Fitting a helical minibinder to an SRPBCC domain

The surface this binder covered was a patch of beta sheet and the neighboring N-terminal tail of an SRPBCC domain-containing protein from Bacteroidota. The strands presented a mix of hydrophobic and polar side chains, and the binder, a 76-residue miniprotein, met them mainly with its third helix.

Target sequence: MMNEPLVLEQAFNTSIEHVWSAITSFNEMKEWYFPMLESFEPVLGFETKFKVENKGIEYLHVWKVDEVVPLKKISYEWKFGGYPGNSLLSFELYAQNSKTLLILMHSNLESFRGDIYHDLSKENFRLGWQQIIGKNLVNYLEEKYKD

Starting binder: EVYRLARYLARKKGISRSDKRALRRIIERYEEAEAAGAAEAEMREISVAMWRLVFRVLVPNGKTLSEARAEMERDQ

Here is the predicted structure of the unmutated complex.
């Protein structure tokens, strides 16, 4: 039960190519995802590090791209420097009529020991993803592709 | 969560026979692993596989996860 991945579904009123670009382009990701992102390439094994501050605490994000299937799936390992654990985030895209469906799956969040490090709890990730994907990415794509 | 939804879909009218068979196989895999006291990593792998199968059933049928959850709650 606690071992289940966090799963989020979001539909976008735009093409799969537009959503794929938004989730894999460094410059686009800085607009809706993490402005403090320092680098990103959707290439197997690519590693990036960047800091995000929360309530005066800096969390060093360390990502390593795990799988890339163009227009279909990207996954990367996600851990925090100086903290226990490693997780796996995936985005999968499906065309559904004139819309694109994004499935977010974030597994092994329990490894971050949210029982000890409360900022890294699964519930905080769920709330964060609801904002980032359900609002920020939606708004970004709607503004960029106003048709 | 996914276990409940997979069981619901495996019994739902309108889901193809082949999809129902695939759902029953992953449910059985989950139940066998749980009964055997499988490690967290194995249970996580099965849960991820189960979610992917659920979406492979929902998407071609034009259903969102939100719709499927709502239907499950109404029918149970």
């Amino acid at each position: 039960m606690m071992n289940e991945p966090l799963v989020l579904e979001q539909a976008f009123n735009t093409s799969i190519e537009h959503v794929w670009s938004a989730i894999t382009s460094f410059n686009e990701m800085k607009e809706w995802y993490f402005p403090m992102l320092e680098s990103f390439e959707p290439v197997l094994g690519f590693e990036t590090k960047f800091k995000v501050e929360n309530k005066g605490i800096e969390y060093l994000h360390v990502w390593k791209v795990d799988e890339v299937v163009p227009l279909k799936k990207i996954s990367y390992e996600w851990k925090f420097g100086g903290y226990p654990g490693n997780s796996l985030l995936s985005f999968e895209l499906y065309a559904q009529n004139s819309k694109t469906l994004l499935i977010l799956m974030h597994s092994n969040l329990e490894s971050f020991r949210g029982d000890i490090y409360h900022d890294l709890s699964k519930e905080n990730f769920r709330l964060g993803w609801q904002q980032i994907i359900g609002k920020n990415l939606v708004n970004y794509l709607e503004e960029k592709y106003k048709d | 969560e996914v276990y409940r939804l997979a069981r619901y879909l495996a019994r739902k009218k309108g889901i193809s026979r082949s999809d129902k068979r695939a759902l029953r196989r992953i449910i059985e895999r989950y139940e066998e692993a749980e009964a055997a006291g499988a490690a967290e990593a194995e249970m996580r792998e099965i849960s991820v596989a189960m979610w992917r199968l659920v979406f492979r059933v929902l998407v071609p049928n034009g259903k969102t996860l939100s719709e499927a959850r709502a239907e499950m709650e109404r029918d149970q």

All structures and effects on binding described here were computed, not measured. Each step made one or two swaps in the parent, meaning the best binder up to that point.

In the starting model, binder residues Val48, Trp51, Phe55 and Val59 lay along a strip formed by the target's Pro5, Met105, Val7, Ile103 and Tyr94. The binder's Glu40 and Arg44 met target loops at one end, and its Leu65, in helix 4, met target Glu9 at the other.

The first step, Ser66Thr, left predicted affinity about where it was. This helix 4 residue only grazed target Glu9 as either serine or threonine, so the added methyl group made no evident difference. The parent was kept.

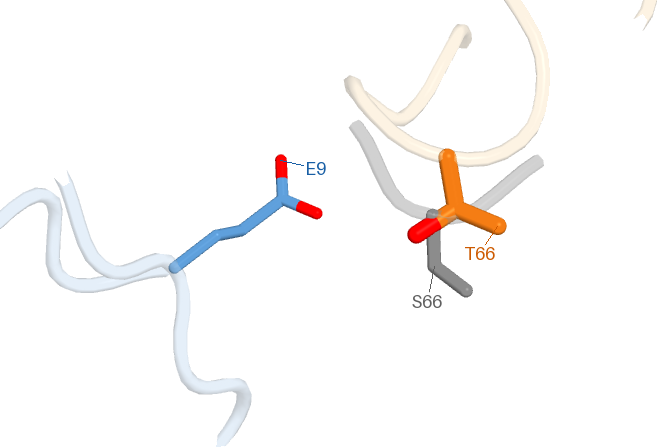
Ser66Thr beside target Glu9, with the old side chain in gray, the new one in orange and the target in blue. Throughout, dashed lines are the polar contacts of just the one model drawn; the text goes by what most predictions agree on, which may be fewer bonds.

Lys63Met was predicted to be harmless, though no improvement. The lysine sat in the loop before helix 4 and just brushed target Gln96, while methionine found no lasting partner. The positive charge here seemed dispensable.

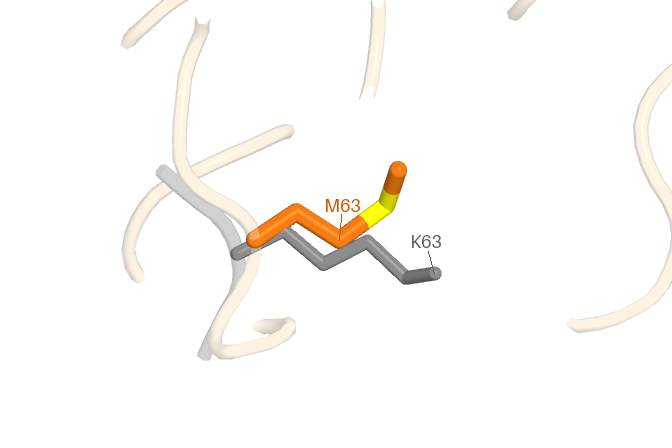
Lys63Met, with no target residue near enough to be drawn.

With Arg44Ala + Val48Glu, predicted affinity decreased. Arg44 had rested against target Asn108 and hydrogen-bonded to it, whereas alanine barely reached target Asn3. One helical turn along, Glu48 gained a hydrogen bond to target Ser107 but gave up valine's packing on Pro5 and Met105. Either loss could have been responsible, and the pair was dropped.

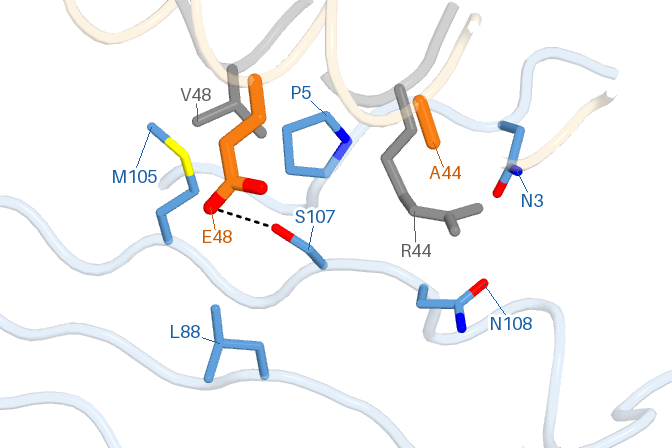
Arg44Ala + Val48Glu with target Asn3, Pro5, Met105, Ser107 and Asn108.

Phe55His + Leu65Phe was predicted to bind about as well as the parent, which stayed in place. Histidine kept the contact with target Ile103 and exchanged packing on Val7 for a hydrogen bond to Glu9. Phe65 retained the backbone hydrogen bond to that glutamate, while binder Thr64 took over the packing against it. Gains and losses may have canceled.

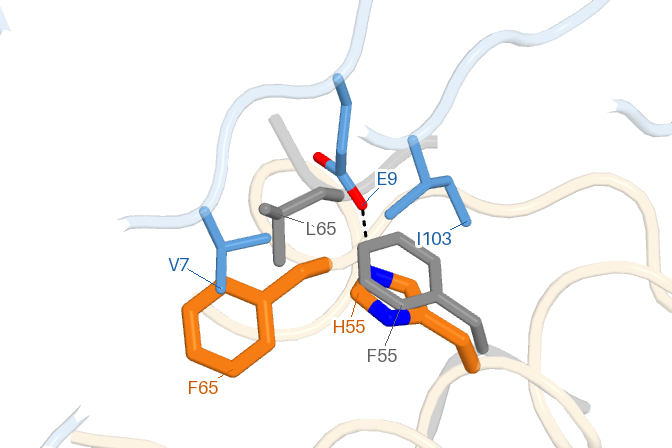
Phe55His + Leu65Phe near target Val7, Glu9 and Ile103.

Ser47His + Trp51Leu caused a large decrease in predicted affinity and was discarded. Ser47 had only skimmed target Glu4 and Pro5, but Trp51 had spanned Pro5, Val7 and Met105 from the middle of helix 3. The variant could not be placed reliably, so its contacts were unknown. Leucine probably could not cover what the broad indole ring had, although the histidine may also have interfered.

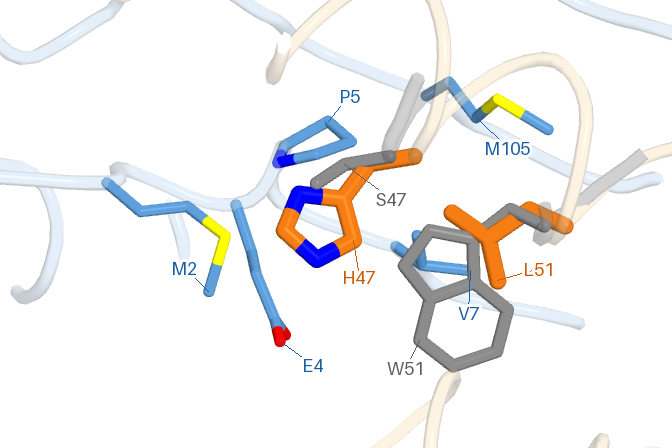
Ser47His + Trp51Leu with target Glu4, Pro5, Val7 and Met105.

Next came Arg44Asn + Lys63Leu, which was predicted to bind worse. The shorter asparagine settled against target Asn3 and lost arginine's hold on Asn108, and Leu63 made no persistent contact. Since methionine had been tolerated at binder position 63, the missing arginine was the likelier cause.

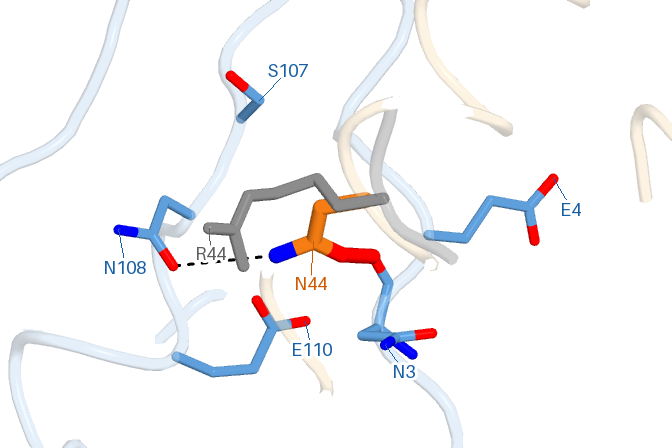
Arg44Asn among target Asn3, Asn108 and Glu110.

Arg44Pro + Arg52Glu was predicted to be harmful. The swaps removed the side chains that had hydrogen-bonded to target Asn108 and formed a salt bridge with target Glu92, and no trustworthy binding geometry emerged. Proline tends to disrupt a helix, and a glutamate at 52 could be repelled by Glu92, even though it would relieve arginine's like-charge pairing with target Lys73.

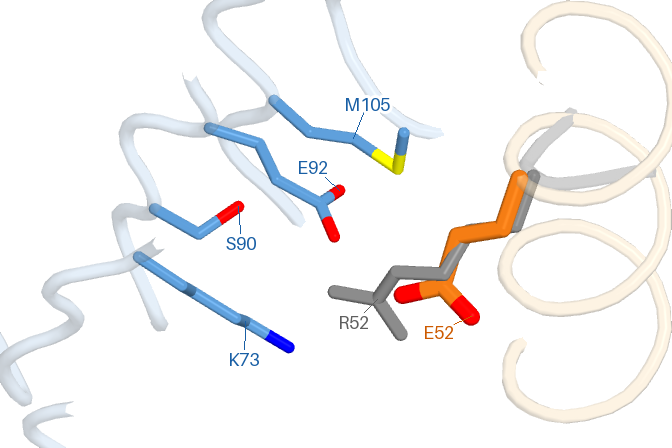
Arg52Glu with target Lys73, Ser90, Glu92 and Met105.

For Glu40Tyr + Arg44Lys, predicted affinity fell. In the parent these residues had packed on target Asn3 and Asn108, respectively, but the variant's placement was too uncertain to read. Keeping a positive charge at 44 was not enough, at least with a bulky tyrosine one turn away.

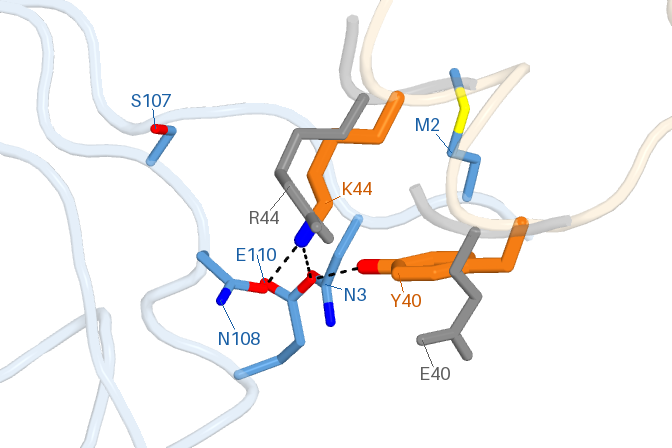
Glu40Tyr + Arg44Lys near target Met2, Asn3, Asn108 and Glu110.

Val48Lys + Thr64Tyr was predicted to bind worse. In the binder's loop, Tyr64 went well beyond threonine's light touch on target Glu9, packing on Glu9, Gln96 and Leu101 and hydrogen-bonding to Asn97. Binder Lys63 added a backbone hydrogen bond to target Gln96. However, Lys48 lay on target Pro5 and Ser107 rather than Pro5 and Met105, and binder Arg52 lost its salt bridge. The disturbance along helix 3 may have outweighed the new loop contacts.

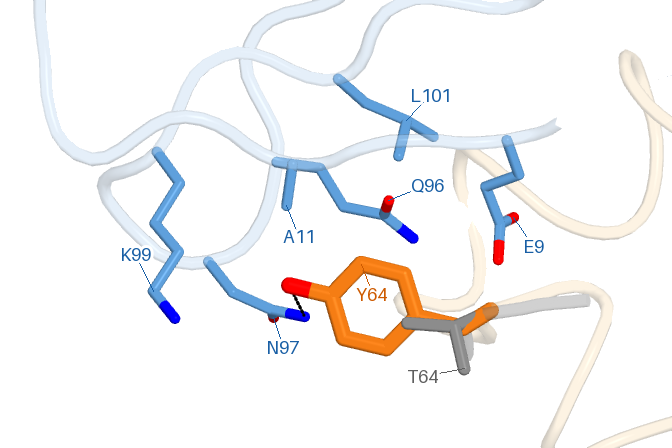
Thr64Tyr with target Glu9, Gln96, Asn97 and Leu101.

Arg44Gln + Phe55His lowered predicted affinity. The old side chains had engaged target Asn108, Val7 and Ile103, and the model gave no dependable picture of the new ones. His55 had been tolerated in another pairing, which pointed toward the loss of Arg44 without proving it.

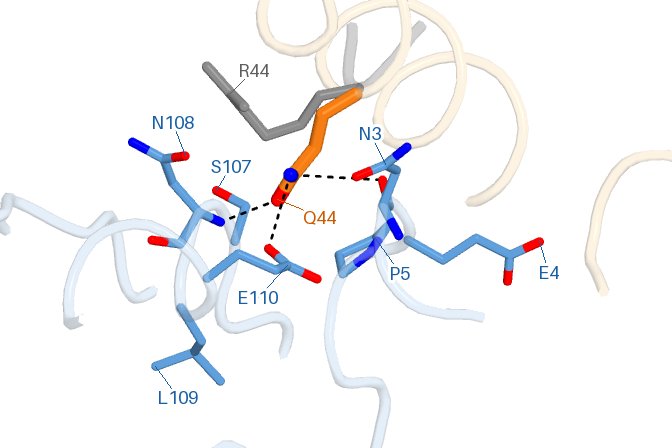
Arg44Gln near target Asn3, Ser107, Asn108 and Glu110.

Ser47Ala + Lys63Arg was predicted to be neutral and was not adopted. Alanine rested on target Met2, where serine had hardly engaged the tail, and Arg63 had no stable contact. A single methyl group's worth of packing was perhaps too little to matter.

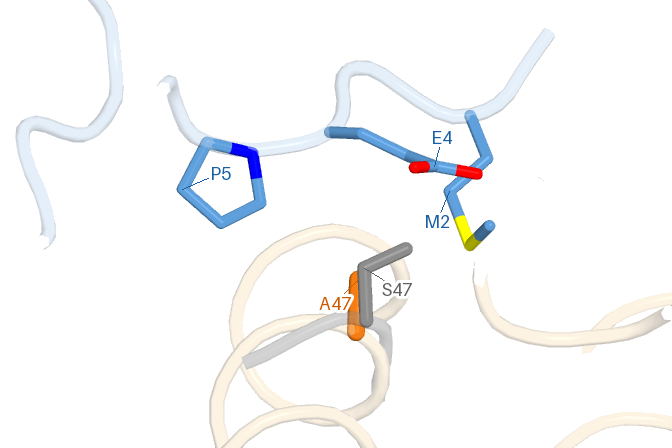
Ser47Ala beside target Met2, Glu4 and Pro5.

The pair Arg44Asn + Leu65His was predicted to be harmful. His65 preserved leucine's packing and backbone hydrogen bond with target Glu9 and added a further hydrogen bond, and binder Phe55 now touched Glu9 too. Asn44 again sat on target Asn3 instead of Asn108, a loss that those additions apparently did not repay.

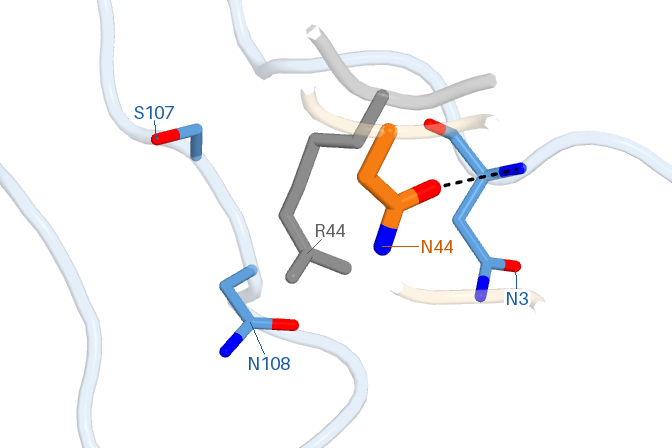
Arg44Asn with target Asn3, Ser107 and Asn108.

Asp19Ala + Val48Arg decreased predicted affinity, leaving the starting design as the parent. Binder position 19, in helix 2, had no regular contact with the target either way. Arg48 still touched target Met105 and hydrogen-bonded to Ser90 and Ser107, but it left Pro5 and brought a positive charge near Lys73. Binder Arg52 also lost its salt bridge. Like the glutamate and lysine variants, this suggested that position 48 suited a compact, nonpolar residue.

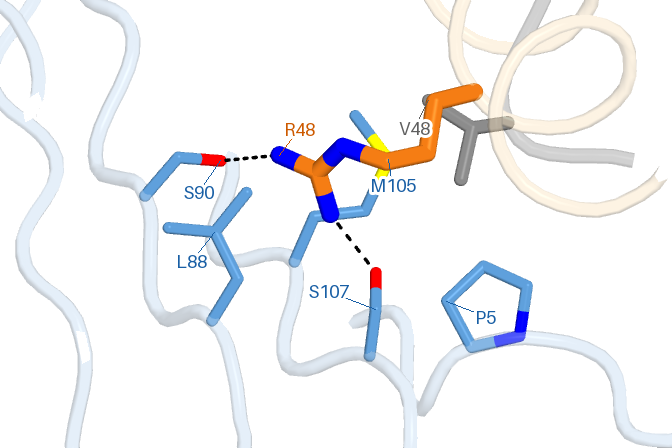
Val48Arg among target Pro5, Ser90, Met105 and Ser107.

With Glu40Asp + Ser47Phe, predicted affinity increased, and the variant became the parent. Phenylalanine lay against target Met1, Asn3 and Glu4, plausibly giving the tail a broad surface that serine could not offer. Asp40 kept the packing on target Asn3 and added a hydrogen bond to it, and binder Arg44 gained a salt bridge with target Glu110. Either swap, or both, could have brought the gain.

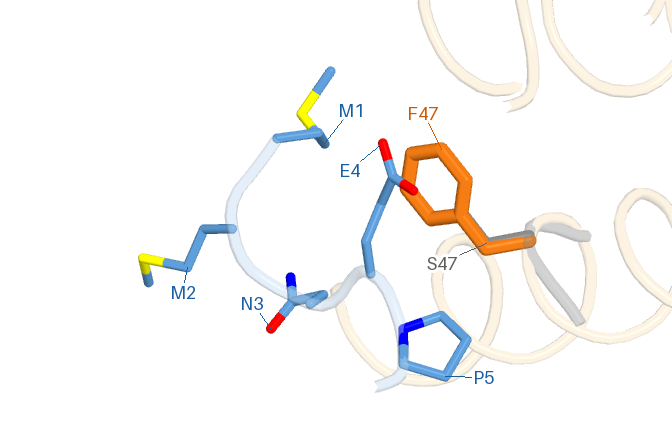
Ser47Phe beside the target's tail, from Met1 to Pro5.

Phe55Trp + Gly62Arg was predicted to bind far worse and was set aside. Tryptophan kept target Val7 and Ile103 and added Glu9, while Arg62 hydrogen-bonded to target Asn97 where glycine had merely brushed Gln96. These contacts did not explain the drop. The larger ring may have fitted poorly, or the loop may have needed glycine's flexibility.

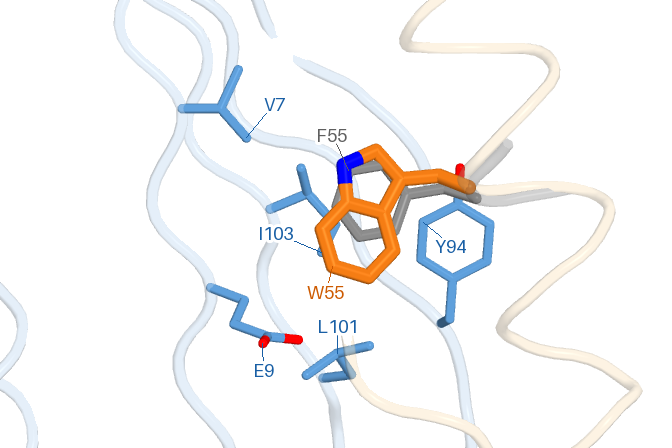
Phe55Trp with target Val7, Glu9, Tyr94, Leu101 and Ile103.

Val59Ile was predicted to be helpful and was carried forward. Near the end of helix 3, valine had packed on target Tyr94, and isoleucine, one carbon larger, reached Leu101 as well. Fuller hydrophobic packing was the likely reason for the gain, which came even though binder Asp40 lost its hydrogen bond to target Asn3 in this model.

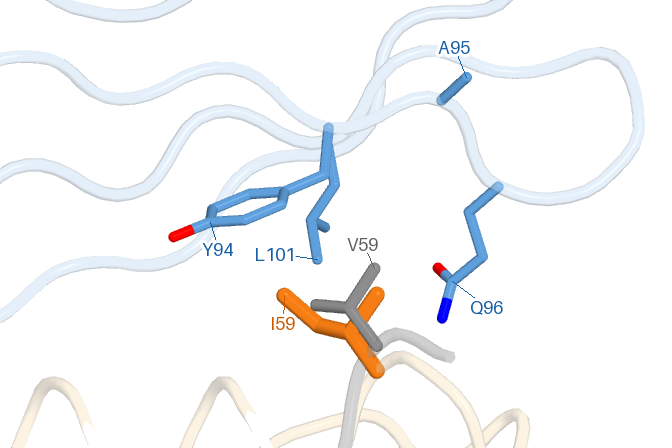
Val59Ile near target Tyr94, Gln96 and Leu101.

After Phe47Ala + Leu65Asp, predicted affinity decreased sharply, so the parent stood. Phe47 had covered target Met2 through Pro5, whereas alanine scarcely reached Glu4 and Pro5. Asp65 kept the backbone hydrogen bond to target Glu9 but replaced leucine's packing with a like charge. Packing also shifted along helix 3, with binder Val48 moving from target Met105 to Pro5. Lost tail contact and charge repulsion were both plausible causes.

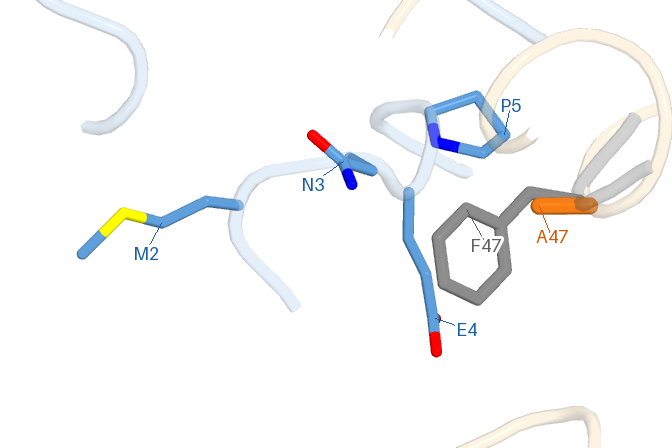
Phe47Ala with target Met2, Asn3, Glu4 and Pro5.

Phe55Ile + Ser66Thr was predicted to bind better, and both swaps were kept. Isoleucine held on to target Ile103 and packed on Tyr94 in place of Val7. Thr66 turned serine's glancing contact with target Glu9 into backbone and side-chain hydrogen bonds. Further hydrogen bonds linked binder Trp51 to target Glu4 and binder Arg69 to the backbone of target Val7. Ser66Thr alone had made little difference in the starting design, so its new bonds may have depended on the changes around it.

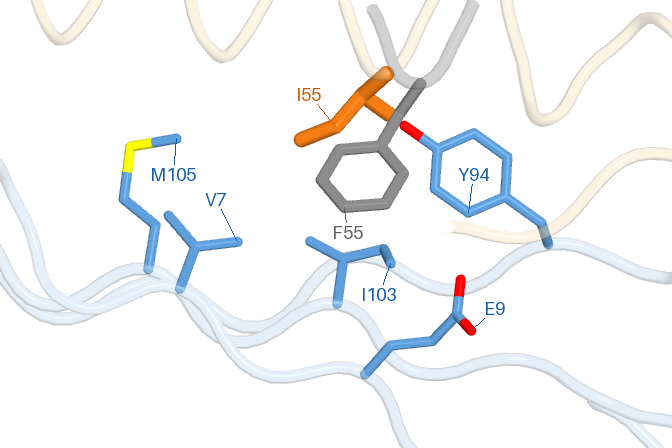
Phe55Ile among target Val7, Glu9, Tyr94, Ile103 and Met105.

The best design overall carried Glu40Asp + Ser47Phe + Phe55Ile + Val59Ile + Ser66Thr and was predicted to bind far better than the start, with a confidently modelled interface.

Final binder: EVYRLARYLARKKGISRSDKRALRRIIERYEEAEAAGAADAEMREIFVAMWRLVIRVLIPNGKTLTEARAEMERDQ

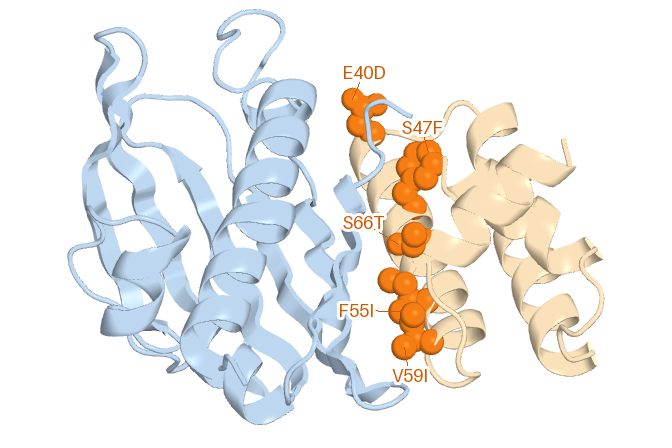
The whole final complex, with the target in pale blue, the binder in pale orange and side chains that differ from the start as orange spheres.

Against this target, the predictions favored a hydrophobic face on binder helix 3: an aromatic ring at 47 for the target's tail, a compact valine at 48 for target Met105, tryptophan at 51 across target Pro5, Val7 and Met105, and isoleucines at 55 and 59 for target Tyr94, Leu101 and Ile103. They also favored polar anchors at both ends. At one, binder Asp40 met target Asn3 and binder Arg44 reached target Asn108 and Glu110. At the other, the binder's backbone at 65 and its Thr66 hydrogen-bonded to target Glu9. Binder position 63 tolerated change.

The predictions disfavored every variant that replaced Arg44 or put a charge at 48, even when new hydrogen bonds appeared. The largest losses came with leucine at 51 plus histidine at 47, tryptophan at 55 plus arginine at 62, and alanine at 47 plus an acid at 65, beside target Glu9. Most swaps came in pairs, so these preferences are largely inferred, and only Val59Ile increased predicted affinity as a swap made on its own.